A tryptophan, with a proline and a phenylalanine close by, lay in the loops that formed much of the binding site on a DUF192 domain-containing protein from Candidatus Colwellbacteria.

The target sequence was: MKEIELYLKNRRLTVELADTLPRKAKGLMFRKKLESGKGMLFVFKKNQSIPIWMFGMRIPIDIIWINSAKEVVHIERDVEPCTSMHCPIMKSQTPSQYVLEVNAGLSNELGLTINELVSFNLI

The starting minibinder, 89 residues long, was: MLTEQQRKDKAELREALEELMEDEENYPEIHERAIKLAREAIKRGEFSEETKRQLRKILNLAEEYQDNEDFAAIFLAPFLAYIIEAFRR

Backbone model:
Amino acid sequence: MKEIELYLKNRRLTVELADTLPRKAKGLMFRKKLESGKGMLFVFKKNQSIPIWMFGMRIPIDIIWINSAKEVVHIERDVEPCTSMHCPIMKSQTPSQYVLEVNAGLSNELGLTINELVSFNLI
Amino acid sequence: MLTEQQRKDKAELREALEELMEDEENYPEIHERAIKLAREAIKRGEFSEETKRQLRKILNLAEEYQDNEDFAAIFLAPFLAYIIEAFRR
Repeated sequence: MKEIELYLKNRRLTVELADTLPRKAKGLMFRKKLESGKGMLFVFKKNQSIPIWMFGMRIPIDIIWINSAKEVVHIERDVEPCTSMHCPIMKSQTPSQYVLEVNAGLSNELGLTINELVSFNLI
Repeated sequence: MLTEQQRKDKAELREALEELMEDEENYPEIHERAIKLAREAIKRGEFSEETKRQLRKILNLAEEYQDNEDFAAIFLAPFLAYIIEAFRR
């Protein structure tokens, strides 16, 4: 699994890179644990409204949508695990090109808000 | 208890799900087969009418995104996972 360093405000994360179709399809589905300081960065081909369906998620997460300029445009905090038909589909109305998934609570701990810059370099 | 057809459908759906999450080389063919298997499994499954309606809504949404490979990928895998879990009964 390809990993990169990413800075969310003053916090350094080591994130798995979901930059291929199979990696995006798998995502964090069925994970029982996401280690402290870890996450997943989904990389999409273009800046667009990205839907995220929560089915199969076994751990609570924060979901952070990031535009092509690497600015946070939407945050869903403390999203509960979901294994039912009624799992929500979440999306940002503001176009984004990346989605960052981290452990629930990190965005609140950091005081993360919309328009914050996220620092990372793809390969 | 699952019928023989349901066991076969579940096994094929599991194989398709593993391929979606692991195989980068034949992705368009894997994706097409997964949609076909899902559609047949919904038709043949012993789901309540409410469950079938919800499953069809999600499949329709996945088909709405079929021209966007990224969206098709991120919807189809969890959709197959749901159908497989639904066969537990």

All structures and effects on binding were a prediction model's plausible guesses, not measurements. Each design applied its swaps to the parent sequence, the best binder up to that point.

The predicted outcome of Asp70Glu was improved engagement of the target. In binder helix 4, aspartate had formed a salt bridge with target Lys24 and a hydrogen bond to the Lys45 backbone. Glutamate kept both, and its extra methylene apparently let it rest against target Leu21 and Lys45 as well as Phe44. The swap was kept.

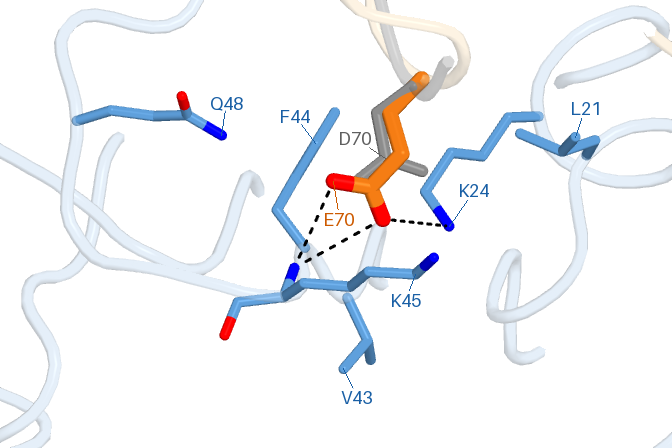
Asp70Glu, with the old side chain in gray, the new in orange, and target residues including Lys24, Phe44 and Lys45 in blue. Each close-up shows one of several predicted models, with close polar atoms joined by dashes; the text follows the consensus of the predictions, so the two can differ.

According to the prediction, Ala73Val + Pro78Lys made the binder worse at holding the target. Position 73, in helix 4, still touched target Leu21. In helix 5, Pro78 had nestled among target Met29, Trp53 and Phe55; lysine kept only Trp53 and added a hydrogen bond to the Ala25 backbone. Lost nonpolar contact was a plausible cause, although neither swap was isolated. Both were dropped.

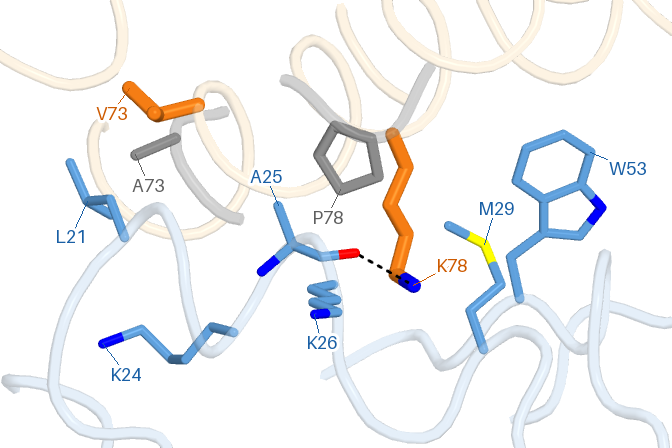
Ala73Val + Pro78Lys near target Leu21, Ala25, Met29 and Trp53, with the old binder overlaid on the new pose.

Phe75Tyr greatly decreased the computed affinity and was discarded. From a binder loop, phenylalanine had leaned on target Trp53 and Ile89. With tyrosine the binder could not be placed reliably, so its contacts were unknown. The added hydroxyl may have lacked room or a polar partner between these nonpolar residues.

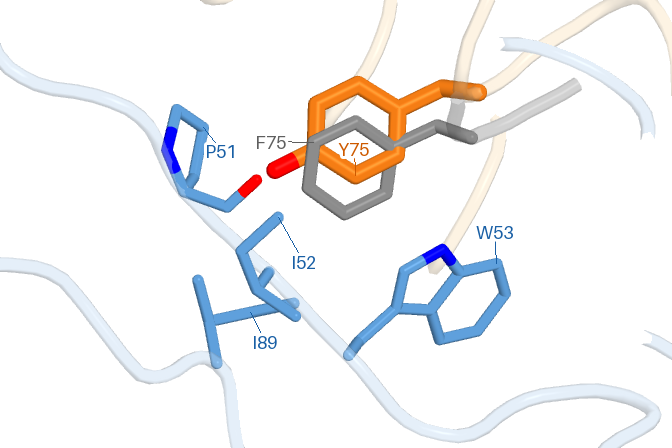
Phe75Tyr with target Pro51, Ile52, Trp53 and Ile89.

Once Ala73Val + Tyr82Lys was made, the binder was expected to grip far more loosely than the parent sequence, which stood. Valine again touched target Leu21, and Lys82 in helix 5 reached target Phe55 and Met85, as tyrosine had. A charged chain probably suited these greasy neighbours less well than a ring, but the valine may have shared the blame.

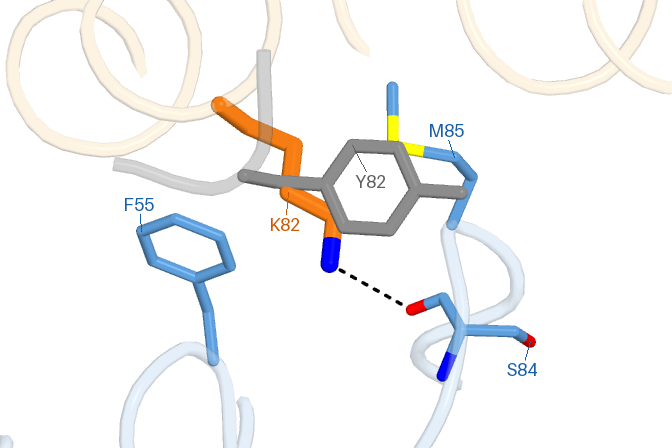
Tyr82Lys with target Phe55, Ser84 and Met85.

When Pro78Leu was introduced, the modelled complex was weaker, and proline stayed. Leucine kept target Trp53 and reached Ala25 but gave up Met29 and Phe55, and the binder shifted on the site. Being nonpolar was evidently insufficient here; the compact shape of the proline ring seemed to matter.

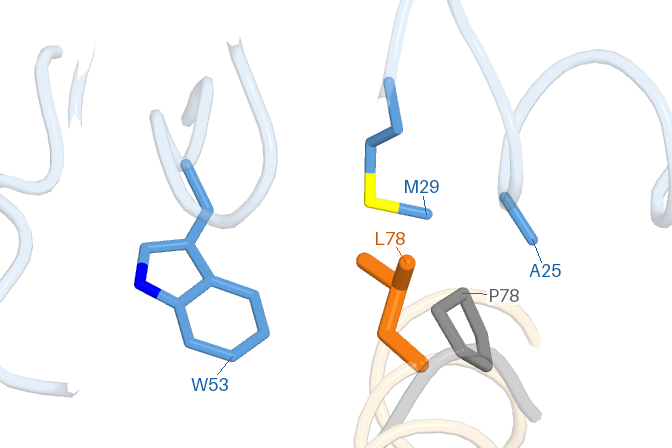
Pro78Leu with target Ala25, Met29 and Trp53, the old binder overlaid on the new pose.

Glu85Phe was predicted to give a better binder. The glutamate in helix 5 had made no lasting contact, whereas phenylalanine lay against target Phe55 and Met85, presumably enlarging the buried nonpolar patch. Binder Ala81 also gained target Phe55, and binder Tyr82 gained target Trp53. The swap joined the parent sequence.

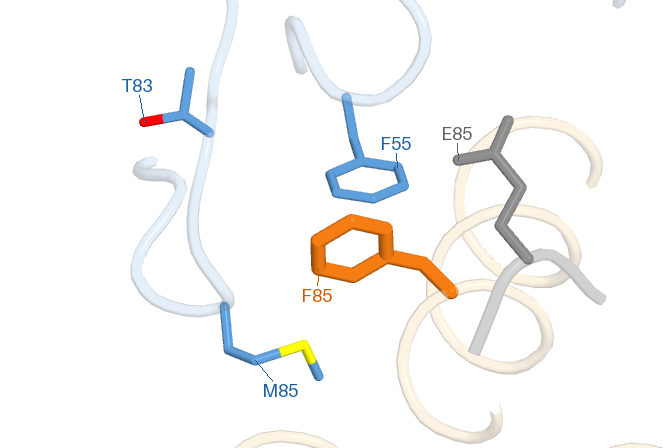
Glu85Phe with target Phe55, Thr83 and Met85.

The computed outcome of Glu70Gln + Ile74Val was poorer engagement, and neither swap was kept. Neutral glutamine lost the salt bridge to target Lys24 and the hydrogen bond to the Lys45 backbone. In the binder loop, the shorter Val74 retained target Lys24 and Phe44 but no longer reached Pro51. Either loss could have contributed.

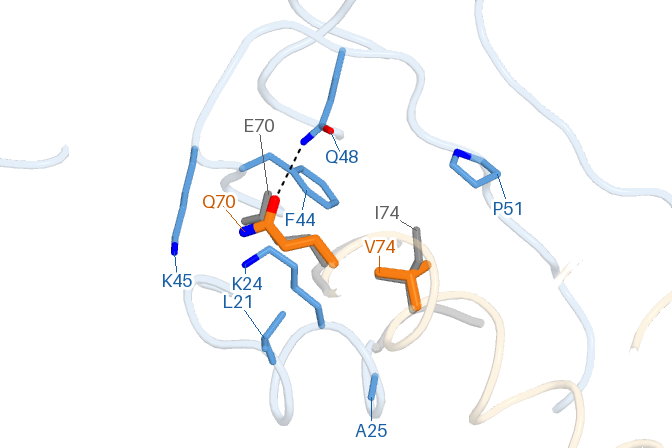
Glu70Gln + Ile74Val with target Lys24, Phe44, Lys45 and Pro51.

According to the prediction, Glu70Arg made the binder much worse at holding the target, and it was rejected. No trustworthy arrangement of the complex emerged. Glutamate had sat against target Lys24 and Lys45, so a longer, positive side chain probably replaced attraction with repulsion.

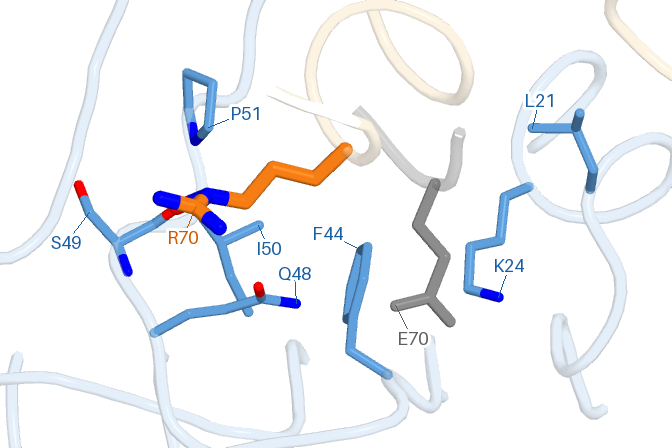
Glu70Arg with target Leu21, Lys24, Phe44 and Gln48.

Glu70Met + Tyr82Ser sharply decreased the predicted affinity. Methionine touched target Phe44 and Gln48 but made neither of glutamate's polar links. Serine stayed beside target Phe55 and Met85, yet lost tyrosine's contact with Trp53 and its hydrogen bond to the Met85 backbone. With two parts of the interface disturbed together, the cost could not be apportioned. The parent sequence was unchanged.

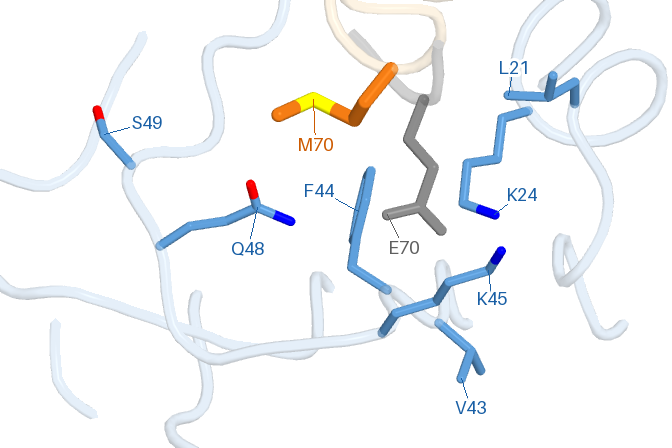
Glu70Met with target Lys24, Phe44, Lys45 and Gln48.

Once Ala73Glu was made, the modelled grip was far looser, so alanine remained. Both side chains touched target Leu21, but the salt bridge from binder Glu69 to target Lys45 disappeared, along with some more distant contacts. Another acid, near binder Glu69 and Glu70 and facing a leucine, may have been hard to accommodate.

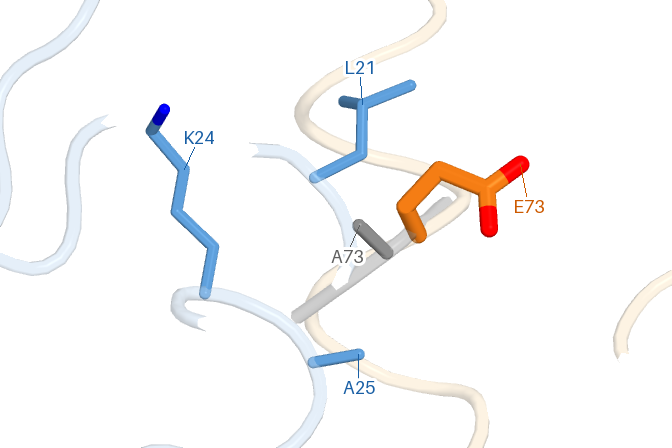
Ala73Glu with target Leu21, Lys24 and Ala25.

When Pro78Val was introduced, the predicted complex was much weaker, and the swap was set aside. Like lysine and leucine, valine held on to target Trp53 and met Ala25 while losing Met29 and Phe55. The binder again shifted. That even a small nonpolar replacement did this strengthened the inference that proline supplied a particular shape or backbone geometry.

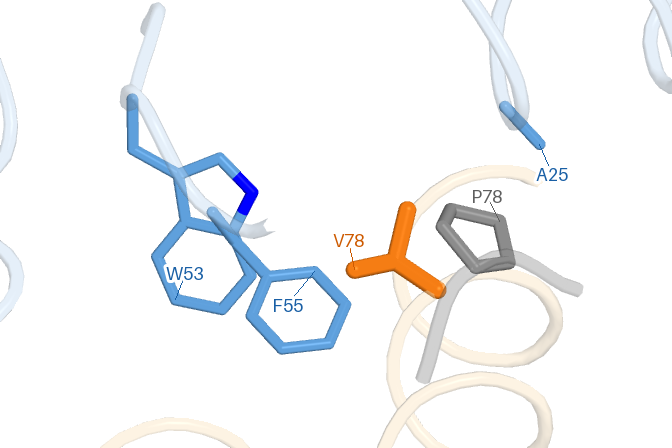
Pro78Val with target Ala25, Trp53 and Phe55, the old binder overlaid on the new pose.

Glu69Phe + Phe79Val was predicted to give a far worse binder and went no further. In helix 4, Phe69 forfeited the salt bridge to target Lys45 and only grazed Leu21. In helix 5, Val79 lost the contact that phenylalanine had made with target Trp53. The binder moved on the site, perhaps for want of the charge, the ring or both.

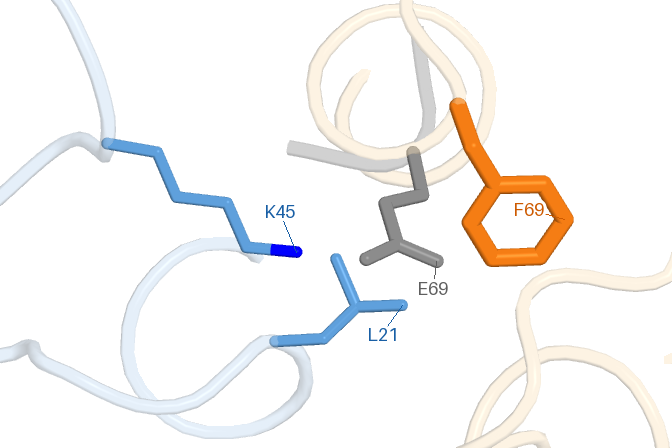
Glu69Phe with target Leu21 and Lys45.

The predicted outcome of Phe71Leu + Ile74Pro was an improvement, and both swaps were carried forward. Leu71 in helix 4 kept target Gln48, Ile50 and Pro51 but lost Phe44, while Pro74 kept target Phe44 and lost Lys24 and Pro51. Elsewhere, binder Ile58 gained target Ile89 and binder Ala73 gained target Lys24, though other contacts vanished. The contacts did not explain the gain; proline may have stiffened the loop, but neither swap was tested alone.

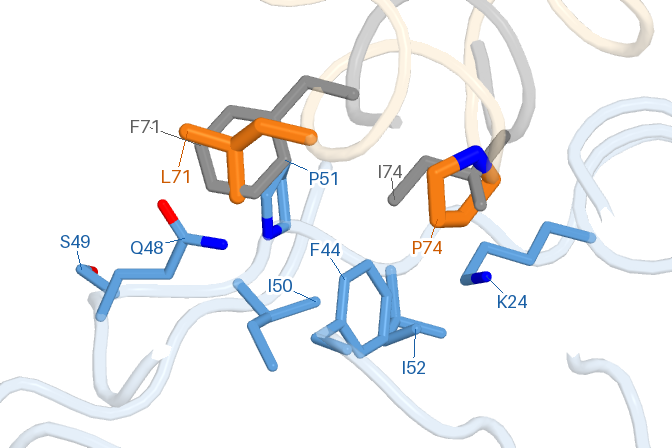
Phe71Leu + Ile74Pro with target Lys24, Phe44, Gln48, Ile50 and Pro51.

According to the prediction, Glu69Pro left the binder worse at holding the target, and glutamate was retained. Both residues touched target Leu21, and the parent sequence already lacked the salt bridge from this position. Binder Met21 lost target Phe30, but the local contacts offered no clear explanation. Removing a negative charge near the target's lysines, or constraining helix 4, might have been responsible.

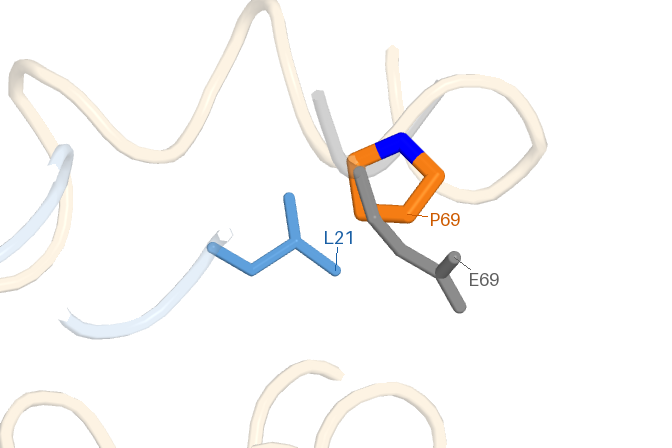
Glu69Pro with target Leu21.

Glu50Tyr + Arg89Gln increased the computed affinity. Glu50 in helix 3 had had no stable partner on the target, whereas tyrosine lay against target Met85 and formed a hydrogen bond to His86. At the binder's C-terminus, glutamine settled against target Met85, which arginine had only brushed. Binder Thr51 and Leu55 also closed on that methionine, so enclosing it more fully probably helped. The swaps entered the parent sequence together, their separate shares unknown.

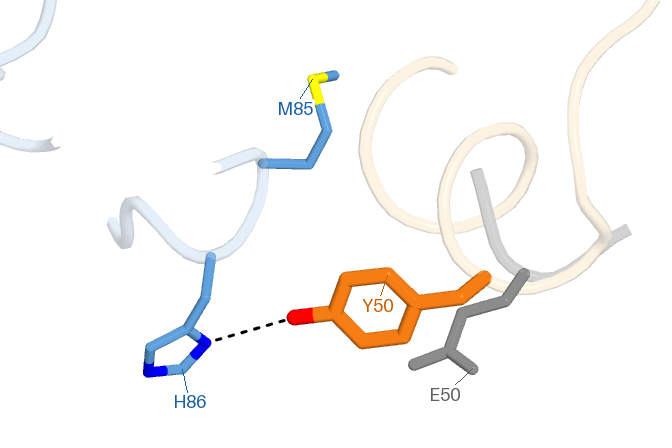
Glu50Tyr with target Met85 and His86.

Once Leu20Lys + Glu24Met was made, the binder was expected to grip much more loosely, and the pair was dropped. Leu20 in helix 1 had skimmed target Leu21, Pro22 and Ala25, while lysine made no persistent contact. In the following loop, Met24 kept target Pro22 but exchanged Thr20 for Ala25. Binder Met21 and Tyr27 lost target Lys26 and Pro22, respectively, suggesting that one or both swaps unsettled this edge of the interface.

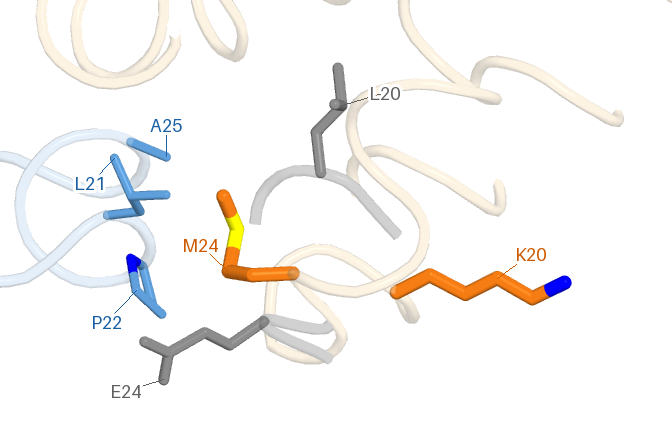
Leu20Lys + Glu24Met with target Leu21, Pro22 and Ala25, the old binder overlaid on the new pose.

When Tyr82Leu was introduced, the modelled complex was far weaker, and tyrosine stayed. Leucine still touched target Trp53, Phe55 and Met85, but the hydrogen bond to the Met85 backbone was gone. This single swap suggested that the position needed tyrosine's hydroxyl, its broad ring or both, in keeping with the designs that had placed lysine or serine there.

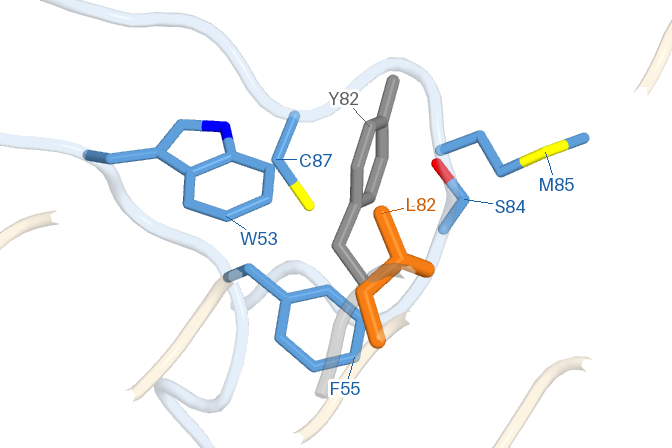
Tyr82Leu with target Trp53, Phe55, Ser84, Met85 and Cys87.

The best design overall carried Glu50Tyr + Asp70Glu + Phe71Leu + Ile74Pro + Glu85Phe + Arg89Gln. It was predicted to bind far better than the starting minibinder, with a confidently modelled interface.

Its sequence was: MLTEQQRKDKAELREALEELMEDEENYPEIHERAIKLAREAIKRGEFSEYTKRQLRKILNLAEEYQDNEELAAPFLAPFLAYIIFAFRQ

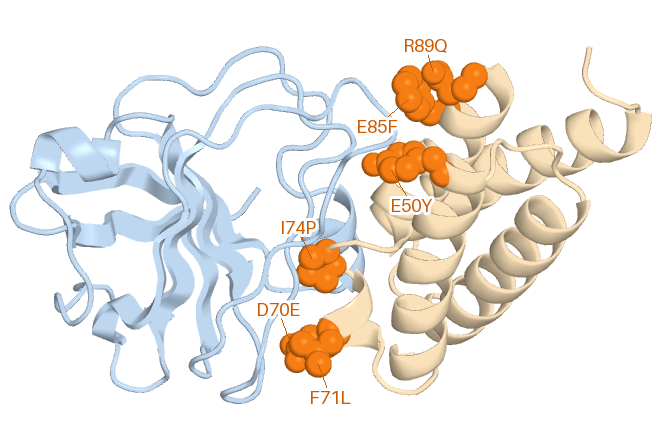
The whole final complex, with the target in pale blue, the binder in pale orange, and side chains that differ from the start as orange spheres.

The predictions favored a binder that covered target Trp53, Phe55 and Met85 with closely fitting rings: phenylalanine at binder positions 75 and 85, and perhaps 79, proline at 78, and tyrosine at 82, hydrogen bonded to the target backbone. They also favored glutamate at 70, with the charge to pair with target Lys24 and the length to lie along Lys45. Leu71 with Pro74, and Tyr50 with Gln89, were favored as pairs of binder residues, the latter helping to surround target Met85.

The predictions disfavored a positive charge at binder position 70, an acid at 73, a hydroxyl on the ring at 75, and every replacement tried for Pro78 or Tyr82. Designs that removed the acid at 69 or 70, or changed Leu20 and Glu24 together, also fared worse. Even on the greasiest part of this target, a nonpolar side chain was favored only when its shape appeared to fit.